# Nanobody mutations against a RelE/ParE family toxin

The target was a type II toxin-antitoxin system RelE/ParE family toxin from Actinomycetes.

Target sequence: MTERARIHRQWRWWSAPKTGRRIAREEFEALPLHGRAALAEAIHRWTKGQALPHEVKALADSGGLFELRVQVGHDPFRAVFFKDTTVHSVCVLAVYMNQQKLPKADKDLAIRRMRQWKGAGR

Starting nanobody (VHH), numbered sequentially along the chain: QVQLVESGGGLVQAGGSLRLSCAVSGRTLFIAKLGWFRQAPGKEREFVAGIVWSSGTTYVADSAKGRFTISRDNAKNSVYLQMDSLKPEDTALYYCAASQRYPGLGSFRPSEFDYWGQGTQVTVSS

Structure prediction before any mutation:
Amino acid sequence: MTERARIHRQWRWWSAPKTGRRIAREEFEALPLHGRAALAEAIHRWTKGQALPHEVKALADSGGLFELRVQVGHDPFRAVFFKDTTVHSVCVLAVYMNQQKLPKADKDLAIRRMRQWKGAGR
Amino acid sequence: QVQLVESGGGLVQAGGSLRLSCAVSGRTLFIAKLGWFRQAPGKEREFVAGIVWSSGTTYVADSAKGRFTISRDNAKNSVYLQMDSLKPEDTALYYCAASQRYPGLGSFRPSEFDYWGQGTQVTVSS
């Protein structure tokens, strides 16, 4: 990697349209500390263009969502986001999972939040 | 994995107060939210009050606003429902429930909760 290839992204948290509350940040902050810490490190790597192998995966049939993926012991955690611009990544939810695949209900919620963000002209 | 034990139910006259407790044990690290629900005979289980485990943010059903307060202690592992200005319509079996679902922390549908206590009876006489 060269100096010219360095990426600089900004992480944003999805906010509720009516209230402006950063709901996705509240969900992230509610996670157990070990998962929150591991996701925070992965978010930082993403913003610097230094995501680890397999850390980021496109979420199939979502219209542009990605998962930031961490595993702490047997505990899988995800932050789901989209690339709003080349600089801004918007996190639409953060989860603890008791399985390896994002539940359909969470995927549907993520898609709805992405559409709400885009519809509000942000 | 998570065990919930309610206590503090009983018989009280209308206008009176009760404090319900929910003792939480087991794998408590992964609890996202806890809710109080109630079920009167012949009715569906309904939400009363809820709390986000880590932040302490609370939610109260319209039927209980201004009368019921949910809280937890500083040591965690116990949640309380303070019920004031009780009415005969509050007569029900009250359940404590816990969820590990982190998306939608402000949502308290019964189907989102996997861990339920046995319930404690509240009876409000006129």
């Amino acid at each position: 990697m060269t100096e010219r290839a360095r990426i600089h992204r900004q992480w944003r948290w999805w906010s509720a349209p009516k209230t402006g509350r950063r709901i996705a940040r509240e969900e992230f902050e509610a996670l157990p500390l070990h998962g929150r810490a591991a996701l925070a490190e992965a978010i930082h790597r993403w913003t610097k263009g230094q995501a680890l192998p397999h850390e980021v995966k496109a979420l199939a049939d979502s219209g542009g969502l990605f998962e930031l993926r961490v595993q702490v012991g047997h505990d899988p955690f995800r932050a789901v986001f989209f690339k709003d611009t080349t600089v801004h990544s918007v996190c639409v939810l953060a989860v603890y999972m008791n399985q390896q695949k994002l539940p359909k209900a969470d995927k549907d919620l993520a898609i709805r939040r992405m559409r709400q963000w885009k519809g509000a002209g942000r | 994995q998570v065990q919930l034990v309610e206590s503090g139910g009983g018989l009280v006259q209308a206008g009176g107060s009760l404090r319900l407790s929910c003792a939480v044990s087991g794998r408590t690290l992964f609890i996202a939210k806890l809710g109080w629900f109630r079920q009167a005979p012949g009715k569906e289980r309904e939400f009363v009050a809820g709390i986000v485990w880590s932040s302490g943010t609370t939610y109260v059903a319209d039927s209980a606003k201004g009368r019921f307060t949910i809280s937890r202690d500083n040591a965690k592992n116990s949640v309380y429902l303070q019920m004031d200005s009780l009415k005969p319509e509050d007569t029900a079996l009250y359940y404590c429930a816990a969820s590990q679902r982190y998306p939608g922390l402000g949502s308290f549908r019964p189907s989102e909760f996997d861990y339920w206590g046995q319930g404690t009876q509240v009876t409000v006489s006129s």

All structures and binding effects described here were computed, and none was measured.

## F30L, G104R and R109G

With F30L, G104R and R109G, predicted binding was much stronger than for the starting nanobody, and this mutant became the baseline. In CDR3, Arg104 kept glycine's backbone hydrogen bond to target Glu27, while its long, cationic side chain added a salt bridge to target Asp106 and packing against Leu109. In CDR1, Leu30 retained phenylalanine's contacts with target Asp75 and Tyr96 but lost Pro32 and His34. Binder position 109 made no steady contact in either form. The salt bridge was a plausible source of the gain, although no mutation was isolated.

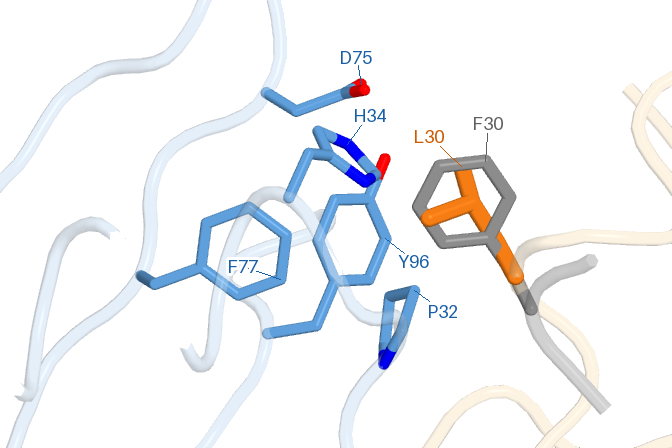
F30L near target Pro32, His34, Asp75 and Tyr96, with the old side chain gray, the new one orange and target residues blue. These views use one predicted model apiece and draw its polar contacts as dashes; the description keeps to bonds found in a majority of the models.

## L29Y and S54N

L29Y with S54N ranked far lower than the baseline and was dropped. Binder Leu29 had only grazed target Pro32, whereas tyrosine reached His34 and hydrogen-bonded to Asp75. In CDR2, Asn54 kept serine's packing against target Ala30 and added a hydrogen bond to its backbone. Binder Gln100 lost a hydrogen bond to target Asn98, but the contacts did not explain so large a decline.

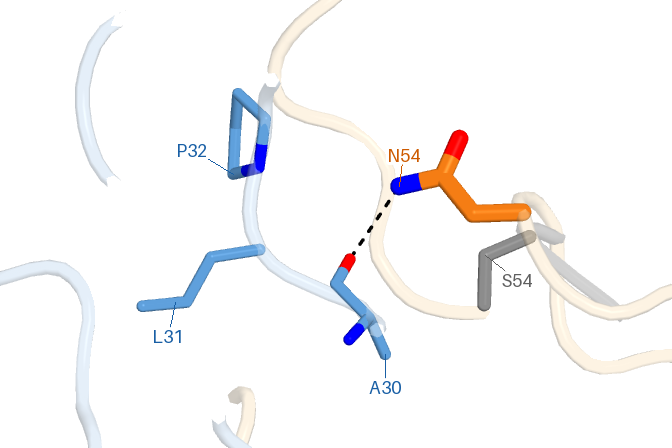
S54N beside target Ala30, Leu31 and Pro32.

## S54N and L105I

Pairing S54N with L105I was predicted to impair binding, so the baseline stood. Asn54 again bonded to the backbone of target Ala30, and Ile105 settled against helical target residues Glu26, Glu27 and Ala30, which leucine had only brushed. However, binder Arg27 and Leu30 lost their contacts with target Asp75, and Gln100 left target Tyr96. Closer packing on the helix may have come at the expense of these strand contacts.

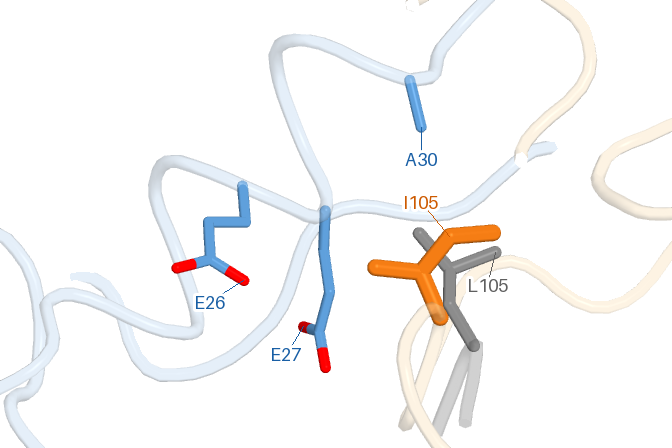
L105I beside target Glu26, Glu27 and Ala30.

## Y102R, L105V and D114F

The Y102R, L105V and D114F mutant came out far behind in the prediction and was rejected. No reliable binding arrangement emerged. Binder Tyr102 had lain against target Ala30, Leu31, Pro32 and Tyr96, a largely nonpolar patch that probably suited a ring better than a charge. Binder Leu105 and Asp114 had made only marginal contacts, making Y102R the likeliest cause.

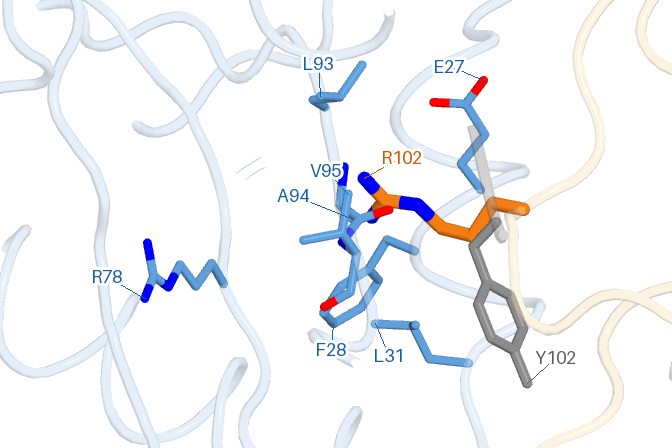
Y102R, laid onto the earlier design's pose, near target Glu27, Leu31, Leu93 and Val95.

## S54N and T57S

Together, S54N and T57S were predicted to destabilize the complex severely and were not kept. The nanobody could not be placed with confidence. Binder Ser54 had touched target Ala30 and Thr57 had had no steady partner, so the old contacts offered little explanation.

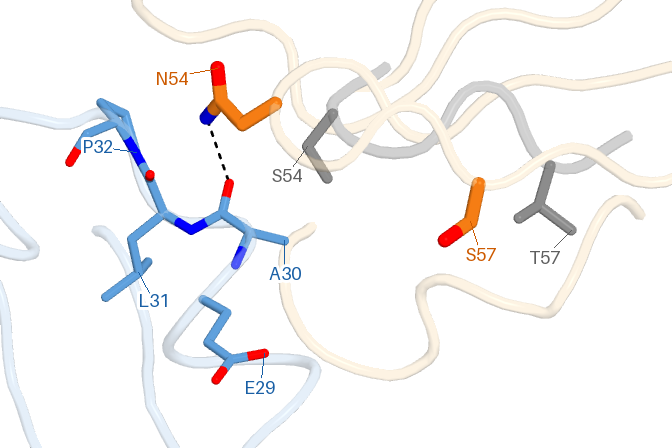
S54N and T57S near target Glu29, Ala30, Leu31 and Pro32.

## S54N and G106Y

The combination of S54N and G106Y ranked higher and became the new baseline. Binder Gly106 had made no steady contact, but tyrosine lay against target Ile23 and Glu26 and hydrogen-bonded to the latter, using both its nonpolar ring and its polar character. Asn54 traded packing against target Ala30 for a hydrogen bond to that residue's backbone. Because S54N had so far appeared only in lower-ranking mutants, Tyr106 was the more probable contributor.

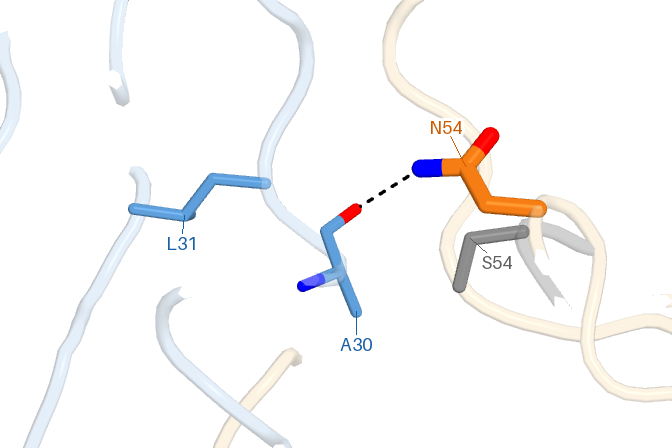
S54N next to target Ala30 and Leu31.

## L30W and Y106H

L30W plus Y106H gave far weaker predicted binding, with no dependable model of the complex, and the baseline was retained. Tryptophan may have been too bulky for the place binder Leu30 had held beside target Asp75 and Tyr96. The smaller histidine may also have failed to reproduce tyrosine's contacts with target Ile23 and Glu26.

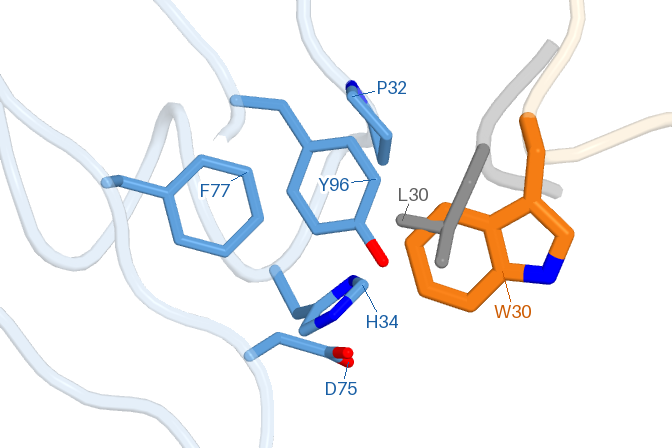
L30W near target Pro32, His34, Asp75 and Tyr96.

## L29V, L30R and P103L

The mutant carrying L29V, L30R and P103L ranked much lower and was discarded. Val29, like leucine, made only glancing contact. Arg30 left target Asp75, stayed on Tyr96 and reached Asn98 and the Met97 backbone. Leu103 extended proline's contacts with target Leu93 and Asp106 to Glu27, Val95 and Leu109, while binder Arg104 lost its hold on target Glu27 and Leu109. Replacing the compact, rigid proline may thus have displaced its neighbor.

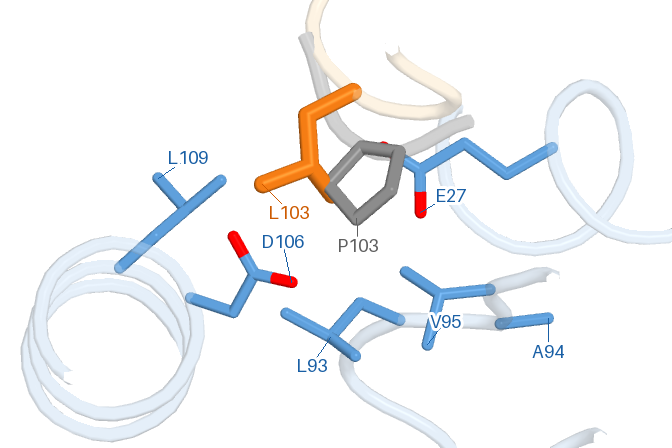
P103L among target Glu27, Leu93, Val95, Asp106 and Leu109.

## L30G, Y102F and L105I

L30G, Y102F and L105I were together predicted to impair binding greatly, leaving the baseline in place. Phe102 and Ile105 touched the same target residues as their predecessors. Gly30, lacking a side chain, lost target Asp75 and scarcely reached Tyr96, from which binder Gln100 also withdrew. Reduced cover of that target tyrosine was a plausible cause, though a role for the missing Tyr102 hydroxyl could not be excluded.

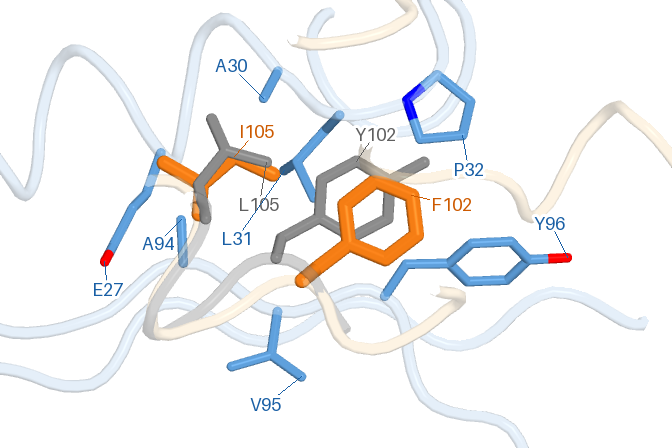
Y102F and L105I near target Glu27, Ala30, Leu31, Pro32 and Tyr96.

## N54Y, R104Y and Y106E

With N54Y, R104Y and Y106E, the nanobody fell far behind in the prediction and was set aside. Its position on the target was uncertain. The mutations removed the asparagine bonded to target Ala30, the arginine paired with Asp106 and the tyrosine lying on Ile23 and Glu26. A glutamate near target Glu26 would also be expected to be repelled.

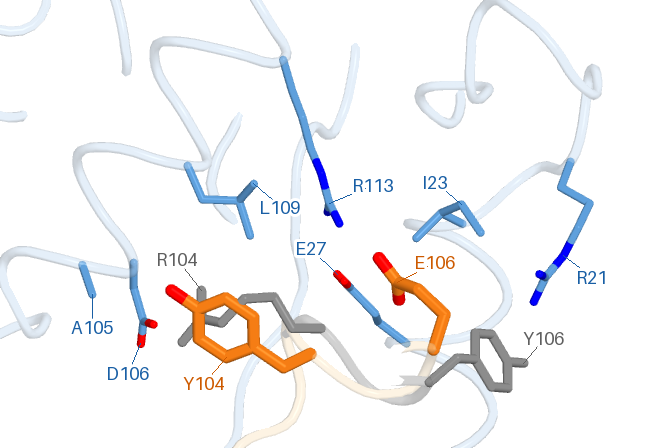
R104Y and Y106E near target Ile23, Glu27, Asp106 and Leu109.

## L29Y, W53V and S55T

L29Y, W53V and S55T were jointly predicted to stabilize the complex, and the baseline moved to this mutant. Tyr29 replaced leucine's faint contact with target Pro32 by packing against His34 and hydrogen-bonding to Asp75. Binder Leu30 lost target Asp75, and Asn54 lost its hydrogen bond to Ala30. CDR2 positions 53 and 55 had no steady contacts before or after. Tyr29 had made the same contacts in the much lower-ranking L29Y/S54N mutant, so any benefit apparently depended on the surrounding sequence.

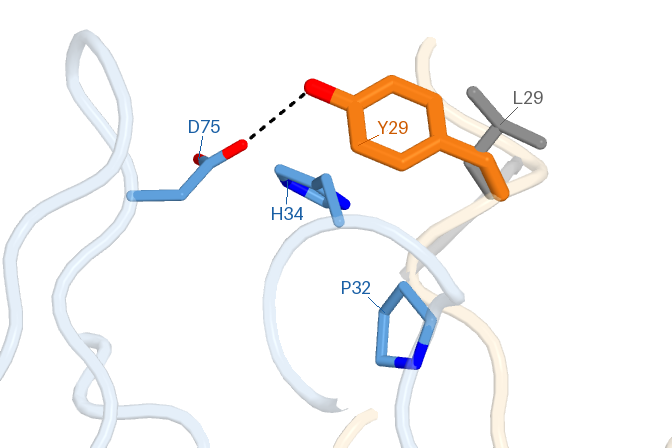
L29Y beside target Pro32, His34 and Asp75.

## Y29S, L30F and R104L

Introducing Y29S, L30F and R104L weakened predicted binding, and the baseline was unchanged. Ser29 was too short to keep target His34 and Asp75, although Phe30 added Pro32 and Asp75 to leucine's contact with Tyr96. Leu104 kept the backbone hydrogen bond to target Glu27 and touched Leu109, but could not form a salt bridge. Binder Arg101 paired with target Asp106 instead, apparently without offsetting the losses.

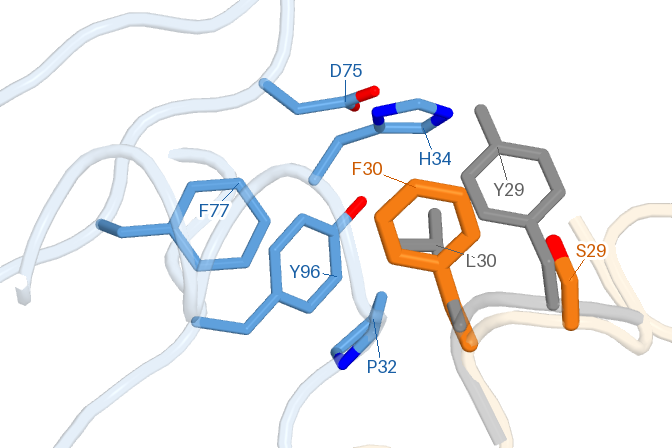
L30F and Y29S near target Pro32, His34, Asp75 and Tyr96.

## L30I, P103T and R104L

The L30I, P103T and R104L mutant ranked far lower and was not carried forward. Ile30 stayed against target Tyr96. Thr103 kept target Leu93, gained Leu109 and hydrogen-bonded to Asp106, but lost Val95. Binder Arg101 again took over the salt bridge given up at position 104. The larger decline than in the preceding R104L mutant was consistent with proline helping to shape CDR3, although other mutations also differed.

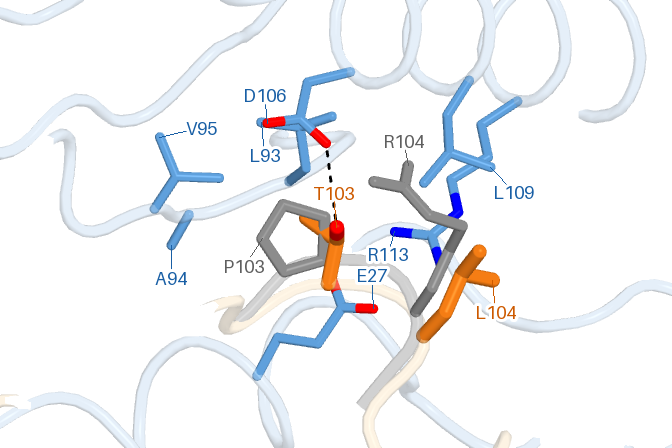
P103T and R104L near target Glu27, Leu93, Val95, Asp106 and Leu109.

## L30I, Y102G and R104K

For L30I, Y102G and R104K, predicted binding was much weaker, and the baseline held. Ile30 added target Pro32, but Gly102 gave up the ring's packing against target Ala30, Leu31, Pro32 and Tyr96, probably leaving a gap. Lys104 retained the backbone hydrogen bond yet, despite its charge, formed no salt bridge with target Asp106. Binder Tyr29 also lost its bond to target Asp75.

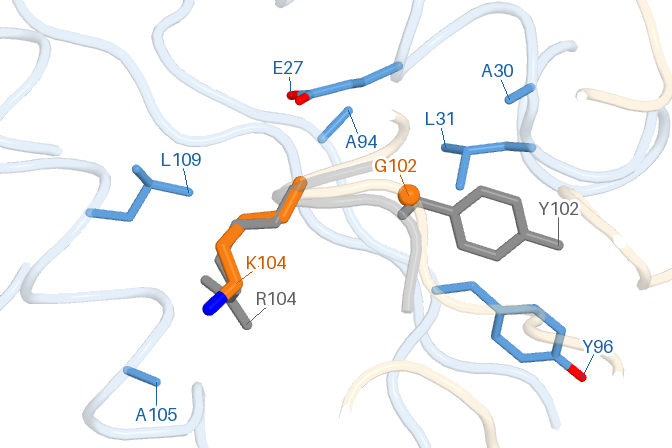
Y102G and R104K near target Glu27, Ala30, Leu31, Tyr96 and Leu109.

## L30H, R104K and Y106R

L30H, R104K and Y106R together were predicted to destabilize the complex substantially and were rejected. His30 added a hydrogen bond to target Tyr96, but Lys104 again missed target Asp106, suggesting that arginine's longer, forked side chain mattered. Arg106 formed a salt bridge with target Glu26, yet abandoned Ile23 and lay close to the like-charged target Arg21.

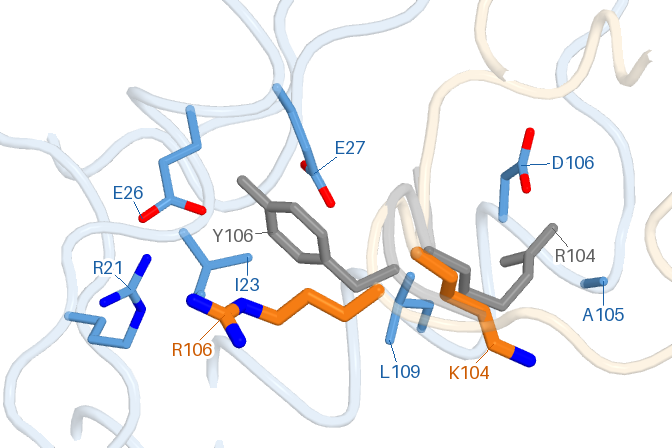
Y106R and R104K near target Arg21, Ile23, Glu26, Glu27 and Asp106.

## Q100D, Y102F and Y106D

The Q100D, Y102F and Y106D mutant finished far behind the baseline in the prediction and was dropped, having yielded no trustworthy pose. Aspartates replaced the glutamine resting on target Tyr96 and the tyrosine covering target Ile23 and Glu26. Lost packing and added negative charge were plausible causes, and the effect of Y102F remained unresolved.

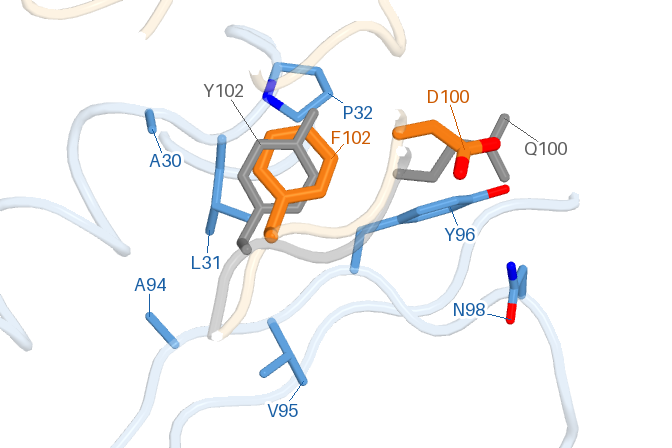
Y102F and Q100D near target Ala30, Leu31, Pro32, Tyr96 and Asn98.

## Y102L and L105T

Y102L with L105T was predicted to impair binding sharply and was not adopted. No well-defined complex was obtained. Leucine lacked the flat ring that had spanned target Ala30, Leu31, Pro32 and Tyr96, and threonine offered less nonpolar surface to target Glu27 and Ala30. Either loss could have loosened CDR3.

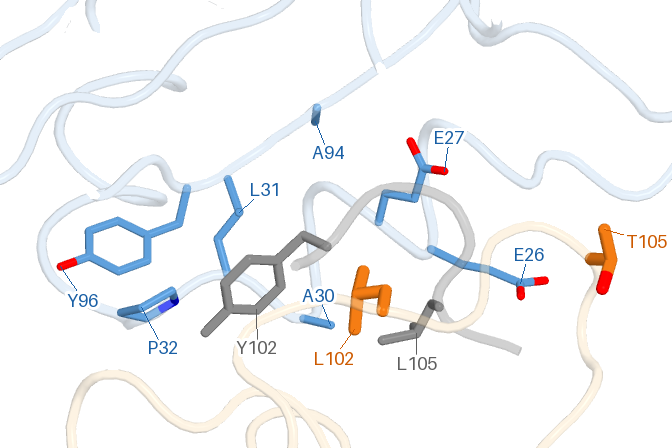
Y102L and L105T near target Glu27, Ala30, Leu31, Pro32 and Tyr96.

## Final design and target preferences

The best design carried L29Y, F30L, W53V, S54N, S55T, G104R, G106Y and R109G. It ranked far higher than the starting nanobody, and its interface was predicted with confidence.

Final sequence: QVQLVESGGGLVQAGGSLRLSCAVSGRTYLIAKLGWFRQAPGKEREFVAGIVVNTGTTYVADSAKGRFTISRDNAKNSVYLQMDSLKPEDTALYYCAASQRYPRLYSFGPSEFDYWGQGTQVTVSS

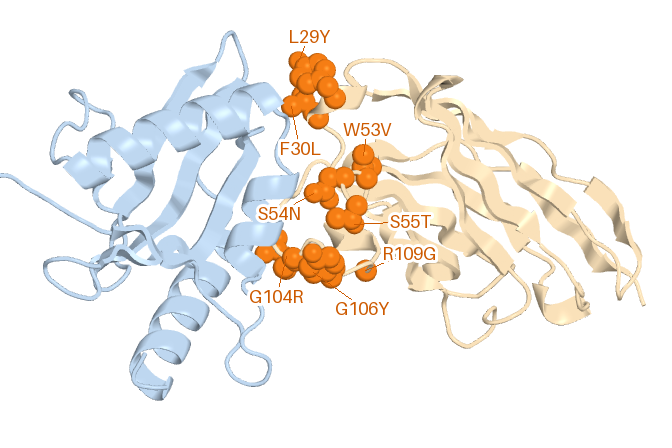
The final complex, with the target pale blue, the binder pale orange and side chains that differ from the start as orange spheres.

Because mutations were always combined, preferences at single positions were inferred. In CDR3, the predictions favored Tyr102 on the patch around target Pro32, compact Pro103 against target Leu93 and Val95, and Arg104 paired with target Asp106. They also favored nonpolar Leu105 against target Glu27 and Ala30, and Tyr106 on target Ile23 and Glu26.

Outside that stretch, the favored arrangement had Leu30 and Gln100 covering target Tyr96, Arg27 and Tyr29 engaging target Asp75, and Asn54 resting on target Ala30. The evidence for Tyr29 and Asn54 depended on context.

The predictions disfavored mutants that replaced Tyr102, Pro103 or Arg104, even with lysine at 104, or that put a charge at binder position 106. Added contacts often accompanied weaker predicted binding when established ones were lost.